# Designing a nanobody against PurS

The target is PurS, a subunit of bacterial phosphoribosylformylglycinamidine synthase.

Target sequence: MKAVVKIWLKNGVLDSQGKATYHTIRTMGYSDIVKDIKIDKLINIELNDIDKKTAIVKVDKMCQDMLVNTVIEDYSIDIV

Starting nanobody, numbered sequentially along the chain: DVQLVESGGGLVQPGGSLRLSCAASESSFSKHVMAWYRQGPGEQRELVAVITQRGTGYYADSVKGRFTISRDNAKNMVYLLMSNLRPEDTAVYYCNRGSGGPWGQGTQVTVSS

Backbone model:
Amino acid sequence: MKAVVKIWLKNGVLDSQGKATYHTIRTMGYSDIVKDIKIDKLINIELNDIDKKTAIVKVDKMCQDMLVNTVIEDYSIDIV
Amino acid sequence: DVQLVESGGGLVQPGGSLRLSCAASESSFSKHVMAWYRQGPGEQRELVAVITQRGTGYYADSVKGRFTISRDNAKNMVYLLMSNLRPEDTAVYYCNRGSGGPWGQGTQVTVSS
């Protein structure tokens, strides 16, 4: 089974990679159509086959413990 | 720490229905995986249902098809709709975050004729 964790910066936190990418794209000639660029993370986790409710709880603990900096990031978990 | 208050328990007959509520005191509620647990007399606490940040529910086999977990992020609420209740569903029901945390007092559900 597979869990997918999407991670993004909280509102008000500077996305320096996104701003650098945005600046570069604008200088390449896309400034009339690009309003903003954000860079998010996606973590794919291969799991042994376990009960899905248990998988969500365990993956959530991994996120809180290590995978996500909950001070500056938000996240969501799906089982695929 | 988030304060979680369970309510909606009671005495019902077999086949009856109840809706449990979990009120969270913190505005960051929408950012957490939420879960319902239960503990029957002399038993260990068991995970009954979990709901993701996006609202997808997952259930224990013993309650699948009878219970529905839901959330209202605008109101900071999690619900457990219990249908077709059986005597073995008798327990104290607790909500918590999926990652864990302090337990509330829970709400007693008793299914008896």
């Amino acid at each position: 089974m597979k869990a997918v964790v999407k991670i993004w910066l909280k509102n008000g936190v500077l996305d320096s990679q996104g701003k650098a990418t945005y600046h570069t794209i604008r200088t390449m000639g896309y400034s009339d159509i690009v309003k903003d660029i954000k860079i998010d993370k996606l973590i794919n986790i291969e799991l042994n086959d376990i009960d899905k409710k248990t998988a969500i709880v365990k993956v959530d603990k991994m996120c809180q413990d290590m995978l996500v900096n909950t001070v500056i990031e938000d996240y969501s978990i799906d089982i695929v | 720490d988030v304060q979680l208050v369970e309510s909606g328990g009671g005495l019902v007959q077999p086949g009856g229905s109840l809706r449990l509520s979990c009120a969270a005191s913190e505005s960051s509620f929408s950012k957490h995986v939420m879960a319902w647990y239960r503990q029957g007399p002399g038993e260990q606490r068991e995970l009954v249902a979990v709901i993701t940040q996006r609202g997808t529910g997952y259930y224990a086999d013993s309650v699948k098809g009878r219970f529905t977990i839901s959330r209202d992020n605008a109101k900071n609420m999690v619900y457990l709709l219990m249908s077709n209740l059986r005597p073995e569903d008798t327990a104290v029901y607790y909500c918590n975050r999926g990652s864990g945390g302090p337990w509330g007092q829970g709400t007693q559900v008793t299914v008896s004729s």

All structures and outcomes here are computed rather than measured, with each mutation's effect inferred from a prediction of how the two proteins meet.

## CDR2 along the target's strand and helix

Could serine in place of the binder's Gln53 cost it some of its grip? Yes, the predicted grip loosens. In CDR2, Gln53 hydrogen-bonds to the backbone of target Tyr75 and rests against Ser76 on the same strand. Serine only grazes them, probably because it is too short. The starting design remains the running best.

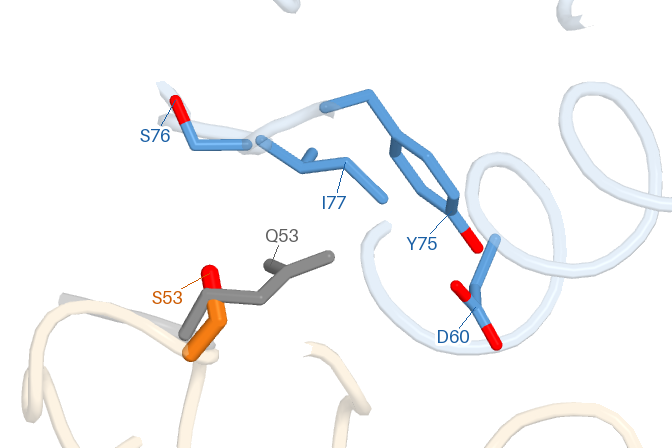
Serine in place of binder Gln53 near target Tyr75, Ser76 and Ile77, with the old side chain gray, the new one orange and target residues blue. Only one of the repeated predictions is pictured each time, with dashes for its possible hydrogen bonds; the text follows the consensus of the predictions, so the two can differ.

How would you rate aspartate in place of the binder's Tyr58: helpful, harmful or neutral? It is predicted to hurt. This CDR2 tyrosine lies against target Lys52, Lys53 and Ile56 on a helix, and Ile79 on the strand. With aspartate, the binder finds no reliable placement. An acid might suit the lysines, but here that apparently cannot make up for the lost ring.

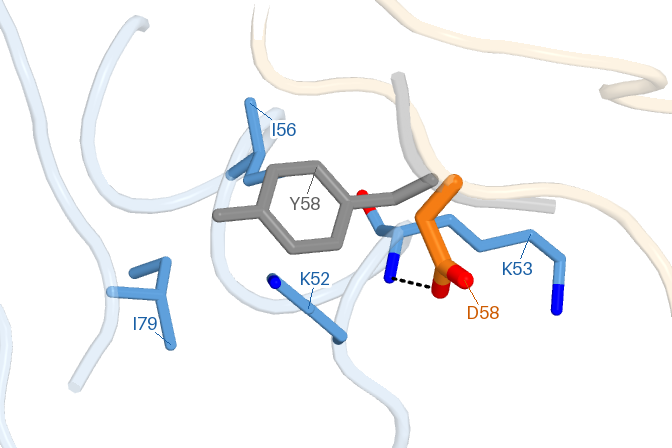
Aspartate in place of binder Tyr58, with target Lys52, Lys53, Ile56 and Ile79.

Does tryptophan in place of the binder's Tyr59 enhance affinity over the running best? No, predicted affinity is diminished. Tyr59, at the end of CDR2, only brushes target Asp51 and Lys53, and tryptophan just brushes Lys53. Such faint contacts do not explain the loss.

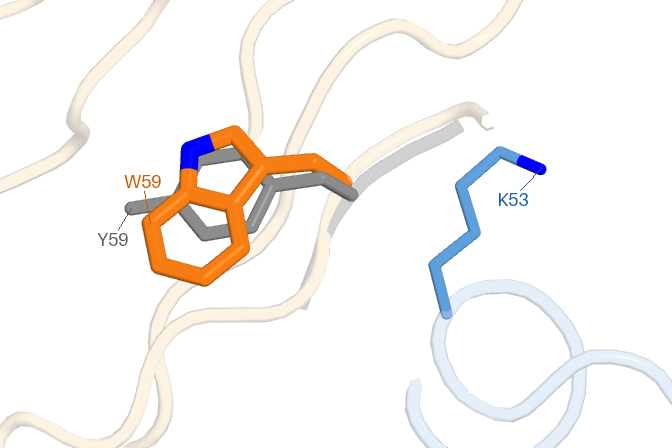
Tryptophan in place of binder Tyr59, with target Lys53.

Is binding enhanced by three CDR2 mutations together: isoleucine in place of Arg54, glutamine in place of Thr56 and aspartate in place of Tyr58? Yes, predicted binding is enhanced, and this design becomes the running best.

Arg54 lay against target Ser76, whereas Ile54 meets Asp78. Thr56 hardly reached Asp78, but the longer Gln56 hydrogen-bonds to it and to the backbone of Ile79, and leans on Lys52. Asp58 stays against target Lys52 and Lys53 and hydrogen-bonds to the latter's backbone, despite the like charge of Asp51 nearby. The binder's framework residues Leu47 and Ala60 let go of Lys53. This design cannot divide the credit, but since Asp58 hurt alone, its effect seems to depend on its neighbors.

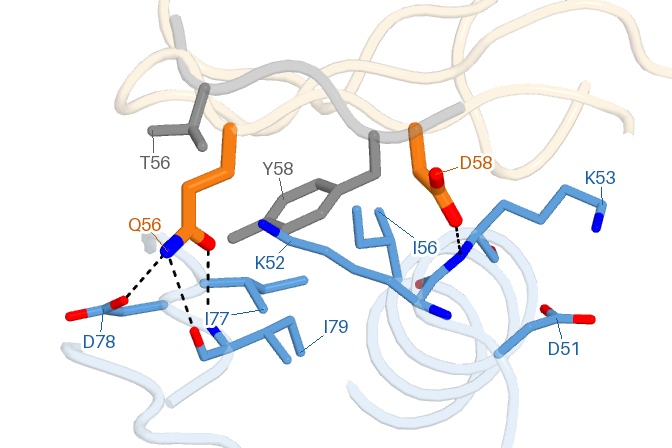
Glutamine in place of binder Thr56 and aspartate in place of Tyr58, with target Asp51, Lys52, Lys53, Ile56, Asp78 and Ile79.

True or false: a binder with leucine in place of Gln56, tryptophan in place of Asp58 and asparagine in place of Ser99 would outperform the running best. False, it is predicted to fall far behind, with no dependable docking. Leucine and tryptophan cannot reproduce the polar bonds of Gln56 and Asp58, while Ser99, in CDR3, only skimmed target Asp60 and Gln64. The CDR2 mutations are the likelier cause, though none is isolated here.

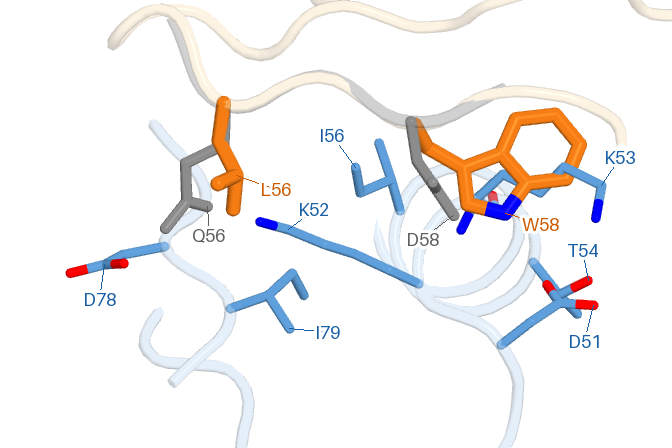
Leucine in place of binder Gln56 and tryptophan in place of Asp58, laid onto the earlier design's pose, with target Asp51, Lys52, Lys53, Ile56, Asp78 and Ile79.

## Binder positions 50 to 54

Could phenylalanine in place of the binder's Gln53 weaken its hold? Yes, the predicted hold weakens greatly, and the complex has no trustworthy arrangement. In the running best, Gln53 hydrogen-bonds to the backbone of both target Tyr75 and Ile77. An exposed strand backbone offers polar groups to pair with, and a phenyl ring has nothing to match them.

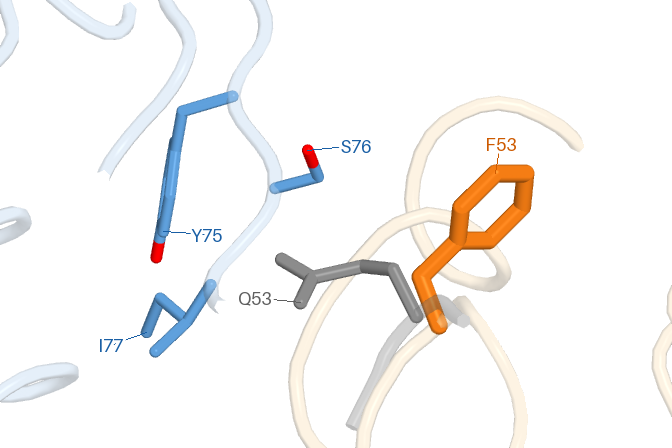
Phenylalanine in place of binder Gln53, with target Tyr75, Ser76 and Ile77.

Does asparagine in place of the binder's Ile54 help, hurt or make no difference? The prediction is about neutral, so Ile54 stays. Isoleucine rests on target Asp78, while asparagine only grazes Asp78 and Ser76. Binder Gln56 loses its contact and hydrogen bond with Asp78, and binder Thr52 gains contact with Ile77. The changes may offset each other, and the bond to Asp78 appears dispensable.

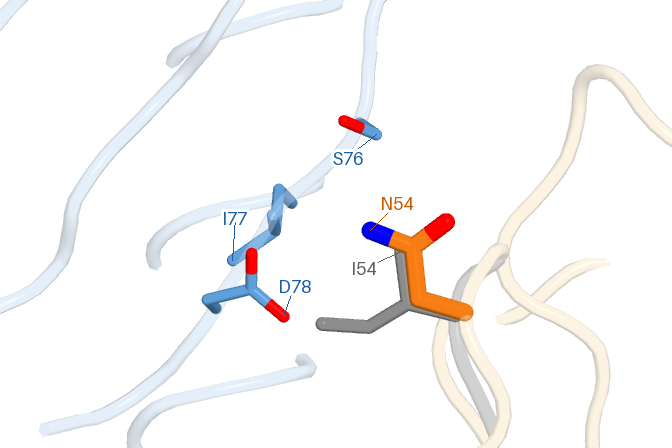
Asparagine in place of binder Ile54, with target Ser76, Ile77 and Asp78.

Does the design with tyrosine in place of the binder's Thr52 show higher affinity than the running best? No, predicted affinity is far lower, and the binder's placement becomes uncertain. The compact threonine sits against Ile56 of the target's helix. A large ring probably does not fit there without pushing CDR2 away.

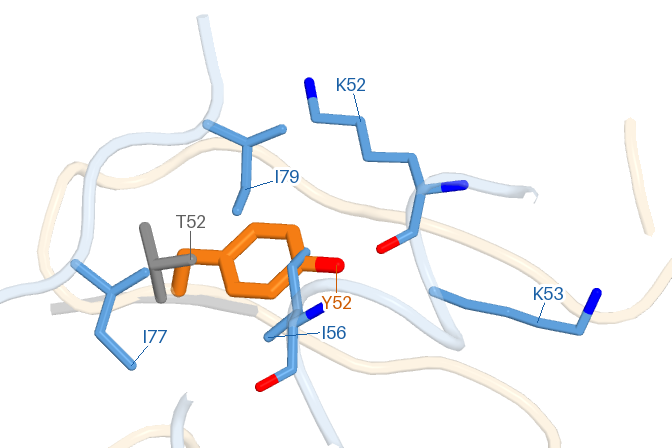
Tyrosine in place of binder Thr52, laid onto the earlier design's pose, with target Lys52, Lys53, Ile56, Ile77 and Ile79.

Is binding improved by asparagine in place of the binder's Val50? No, predicted binding is greatly diminished, with no convincing fit. Val50, at the start of CDR2, nestles against target Lys53 and Ile56. Asparagine is similar in size but polar, and burying an amide against a hydrophobic surface is likely to be costly.

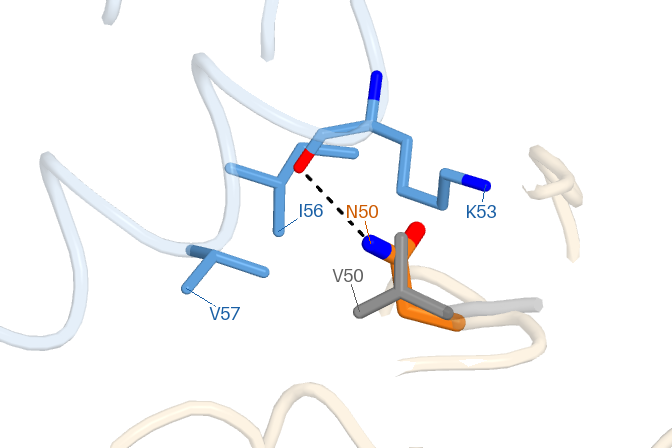
Asparagine in place of binder Val50, with target Lys53, Ile56 and Val57.

True or false: glutamate in place of the binder's Gln53 would beat the running best. False, it is expected to underperform. Glutamate has nearly the same shape, yet it loses the hydrogen bonds to the backbone of target Tyr75 and Ile77 and hardly meets Ser76. It cannot donate a hydrogen bond as glutamine's amide can. Taken with serine and phenylalanine, this suggests that the position needs both reach and a donor.

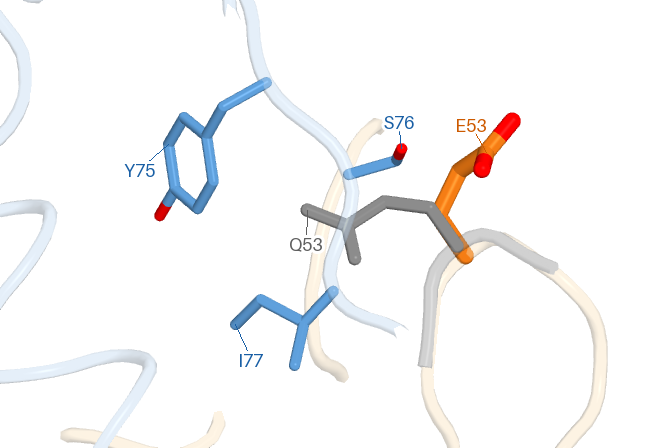
Glutamate in place of binder Gln53, with target Tyr75, Ser76 and Ile77.

## CDR3 beside the helix

Could arginine in place of the binder's Ser99 cost it some grip? Yes, the predicted grip loosens. Serine only skims target Asp60 and Gln64, whereas arginine lies against Gln64 and hydrogen-bonds to it. The contacts do not explain this result, and they show that an added bond need not mean a better design.

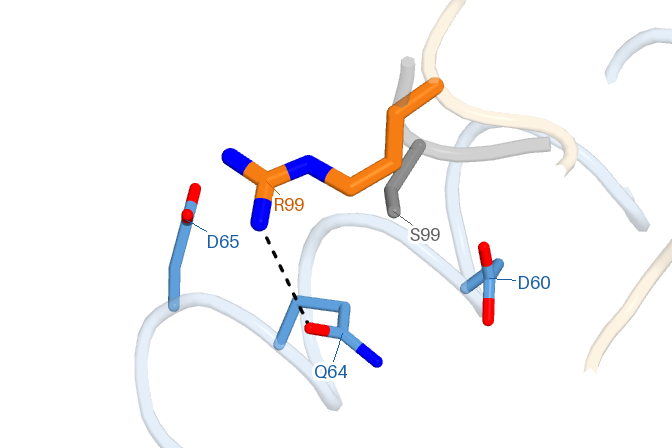
Arginine in place of binder Ser99, with target Asp60, Gln64 and Asp65.

## Binder positions 56 and 58

How would you rate tryptophan in place of the binder's Gln56? It is predicted to hurt badly, leaving no reliable pose. Glutamine fits against target Lys52 and Asp78, bonding to Asp78 and the backbone of Ile79. The rigid, bulky indole probably cannot occupy that space or make the same bonds.

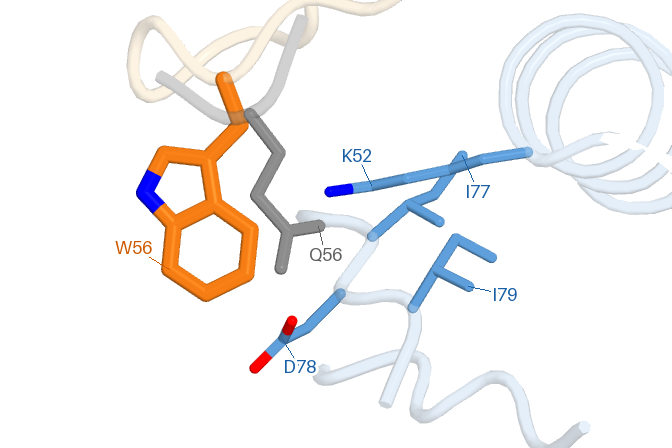
Tryptophan in place of binder Gln56, with target Lys52, Ile77, Asp78 and Ile79.

Does asparagine in place of the binder's Asp58 raise affinity above the running best? No, predicted affinity drops sharply, and the docking is no longer dependable. Asparagine keeps the shape and removes the like-charge pairing with target Asp51, but also gives up the attraction to Lys52 and Lys53. For a side chain this small, the negative charge seems to be worth more than it costs.

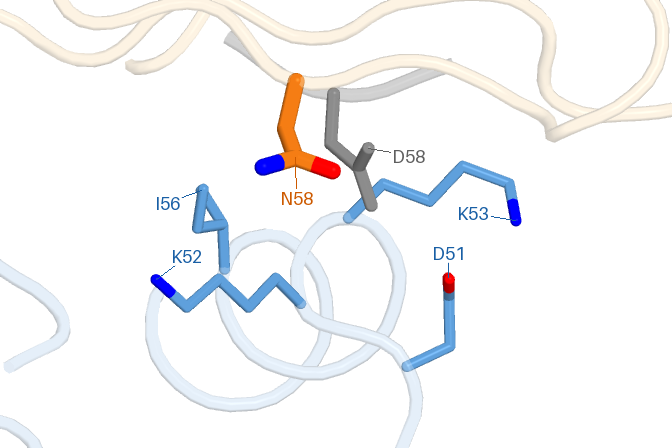
Asparagine in place of binder Asp58, with target Asp51, Lys52, Lys53 and Ile56.

Is binding enhanced by tyrosine in place of the binder's Asp58, a return to the starting residue? No, predicted binding is diminished. The ring covers target Lys52, Lys53 and Ile56, and binder Leu47 and Ala60 regain contact with Lys53. However, the hydrogen bond to the Lys53 backbone goes, and binder Gln56 loses touch with Lys52 and Asp78. Tyrosine is favored in the starting loop and aspartate alongside Ile54 and Gln56, which suggests that these positions work as a set.

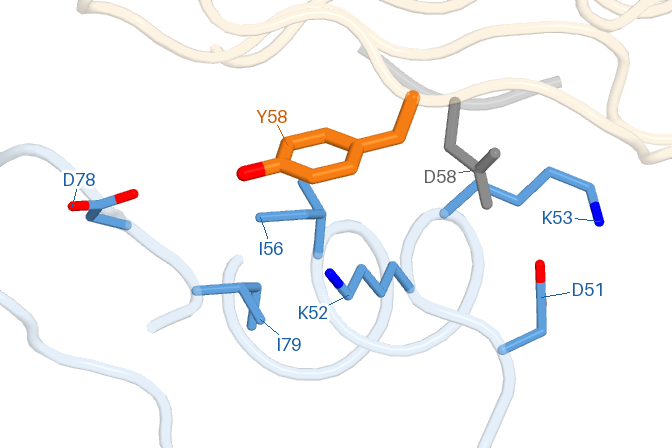
Tyrosine in place of binder Asp58, with target Asp51, Lys52, Lys53, Ile56, Asp78 and Ile79.

## CDR1, CDR3 and the flanks of the site

True or false: a binder with arginine in place of Lys31, isoleucine in place of Gly57 and arginine in place of Gly98 would outperform the running best. False, it is predicted to underperform.

In CDR1, Lys31 forms a salt bridge with target Asp74, whereas Arg31 pairs with Asp40 and lies against Trp8. In CDR2, position 57 stays marginal, grazing target Lys53 and Ile56 instead of Lys52. In CDR3, Gly98 hardly met the target, while Arg98 makes a salt bridge with Asp60 and a backbone hydrogen bond to Gln64. The binder shifts, so its Val33 leaves target Ile56 and Asp60, and its Val50 leaves Lys53. That lost packing may outweigh the new bonds, though no single mutation can be blamed.

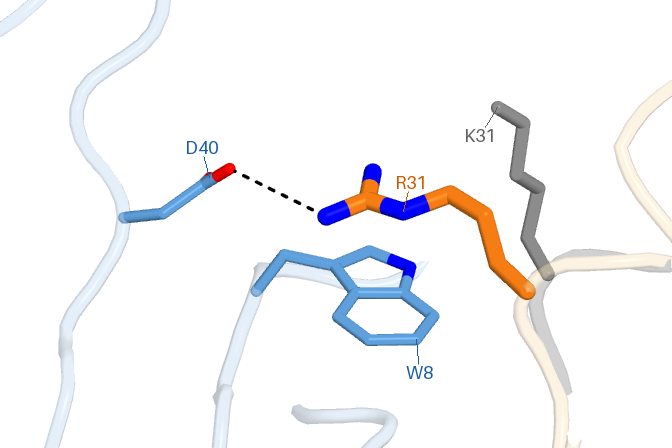
Arginine in place of binder Lys31, with the old binder laid onto the new pose, near target Trp8 and Asp40.

Could leucine in place of the binder's Phe29 loosen its grip? No, the predicted grip tightens, and this design becomes the running best. Neither residue at this CDR1 position makes steady contact with the target, so contacts do not explain the gain. Leucine may change how the loop settles.

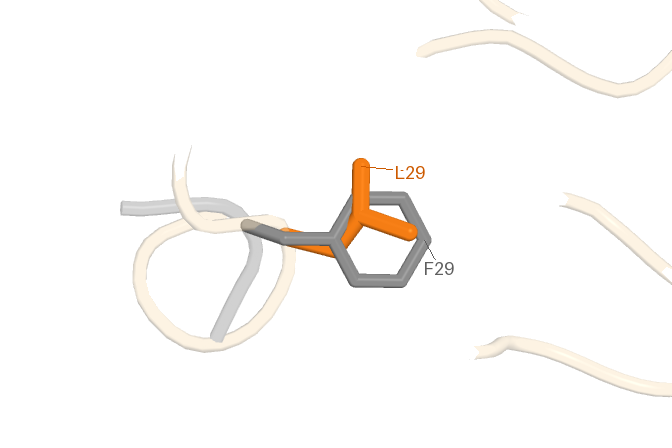
Leucine in place of binder Phe29, with no target residue close enough to be drawn.

Is valine in place of the binder's Gly98 helpful, harmful or neutral? It is predicted to help, and the mutation is kept. Glycine only brushes target Val57 and Asp60, while valine sits against Val57. Binder Val33 loses contact with target Ile56, and binder Ser99 loses a backbone hydrogen bond to Asp60. The new hydrophobic contact, perhaps with a stiffer CDR3, appears to outweigh both losses.

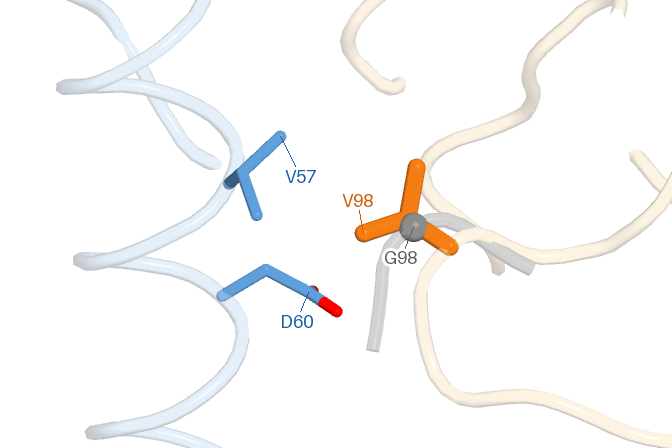
Valine in place of binder Gly98, with target Val57 and Asp60.

## What PurS wants from a binder

That last design is the best overall. It carries Leu29, Ile54, Gln56, Asp58 and Val98, and is predicted to bind far better than the start, with a confidently modelled interface.

Final sequence: DVQLVESGGGLVQPGGSLRLSCAASESSLSKHVMAWYRQGPGEQRELVAVITQIGQGDYADSVKGRFTISRDNAKNMVYLLMSNLRPEDTAVYYCNRVSGGPWGQGTQVTVSS

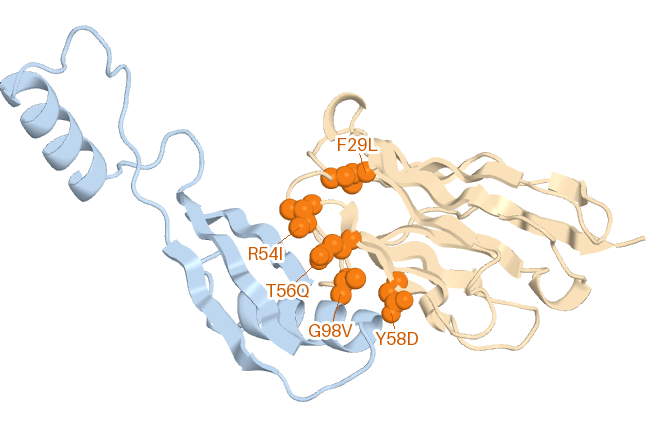
The whole final complex, with the target pale blue, the binder pale orange and side chains that differ from the start as orange spheres.

The predictions favor a CDR2 that spans the target's strand and helix. Along the strand, they favor glutamine at binder positions 53 and 56, long enough to hydrogen-bond to the backbone of target Tyr75, Ile77 and Ile79. Binder position 54 accepts isoleucine or asparagine.

Against the helix, they favor compact side chains: binder Val50 and Thr52 on target Ile56, and binder Val98 on target Val57. Binder Asp58 suits target Lys52 and Lys53, but is favored only in the loop that also carries Ile54 and Gln56. On the flanks, binder Lys31 keeps its salt bridge to target Asp74, while Leu29 helps without steady contact.

The predictions disfavor large rings at binder positions 52, 53 and 56, tryptophan at 59, serine or glutamate at 53, asparagine at 50 or 58, and arginine at 99. They also caution against new salt bridges that come at the expense of packing against the helix.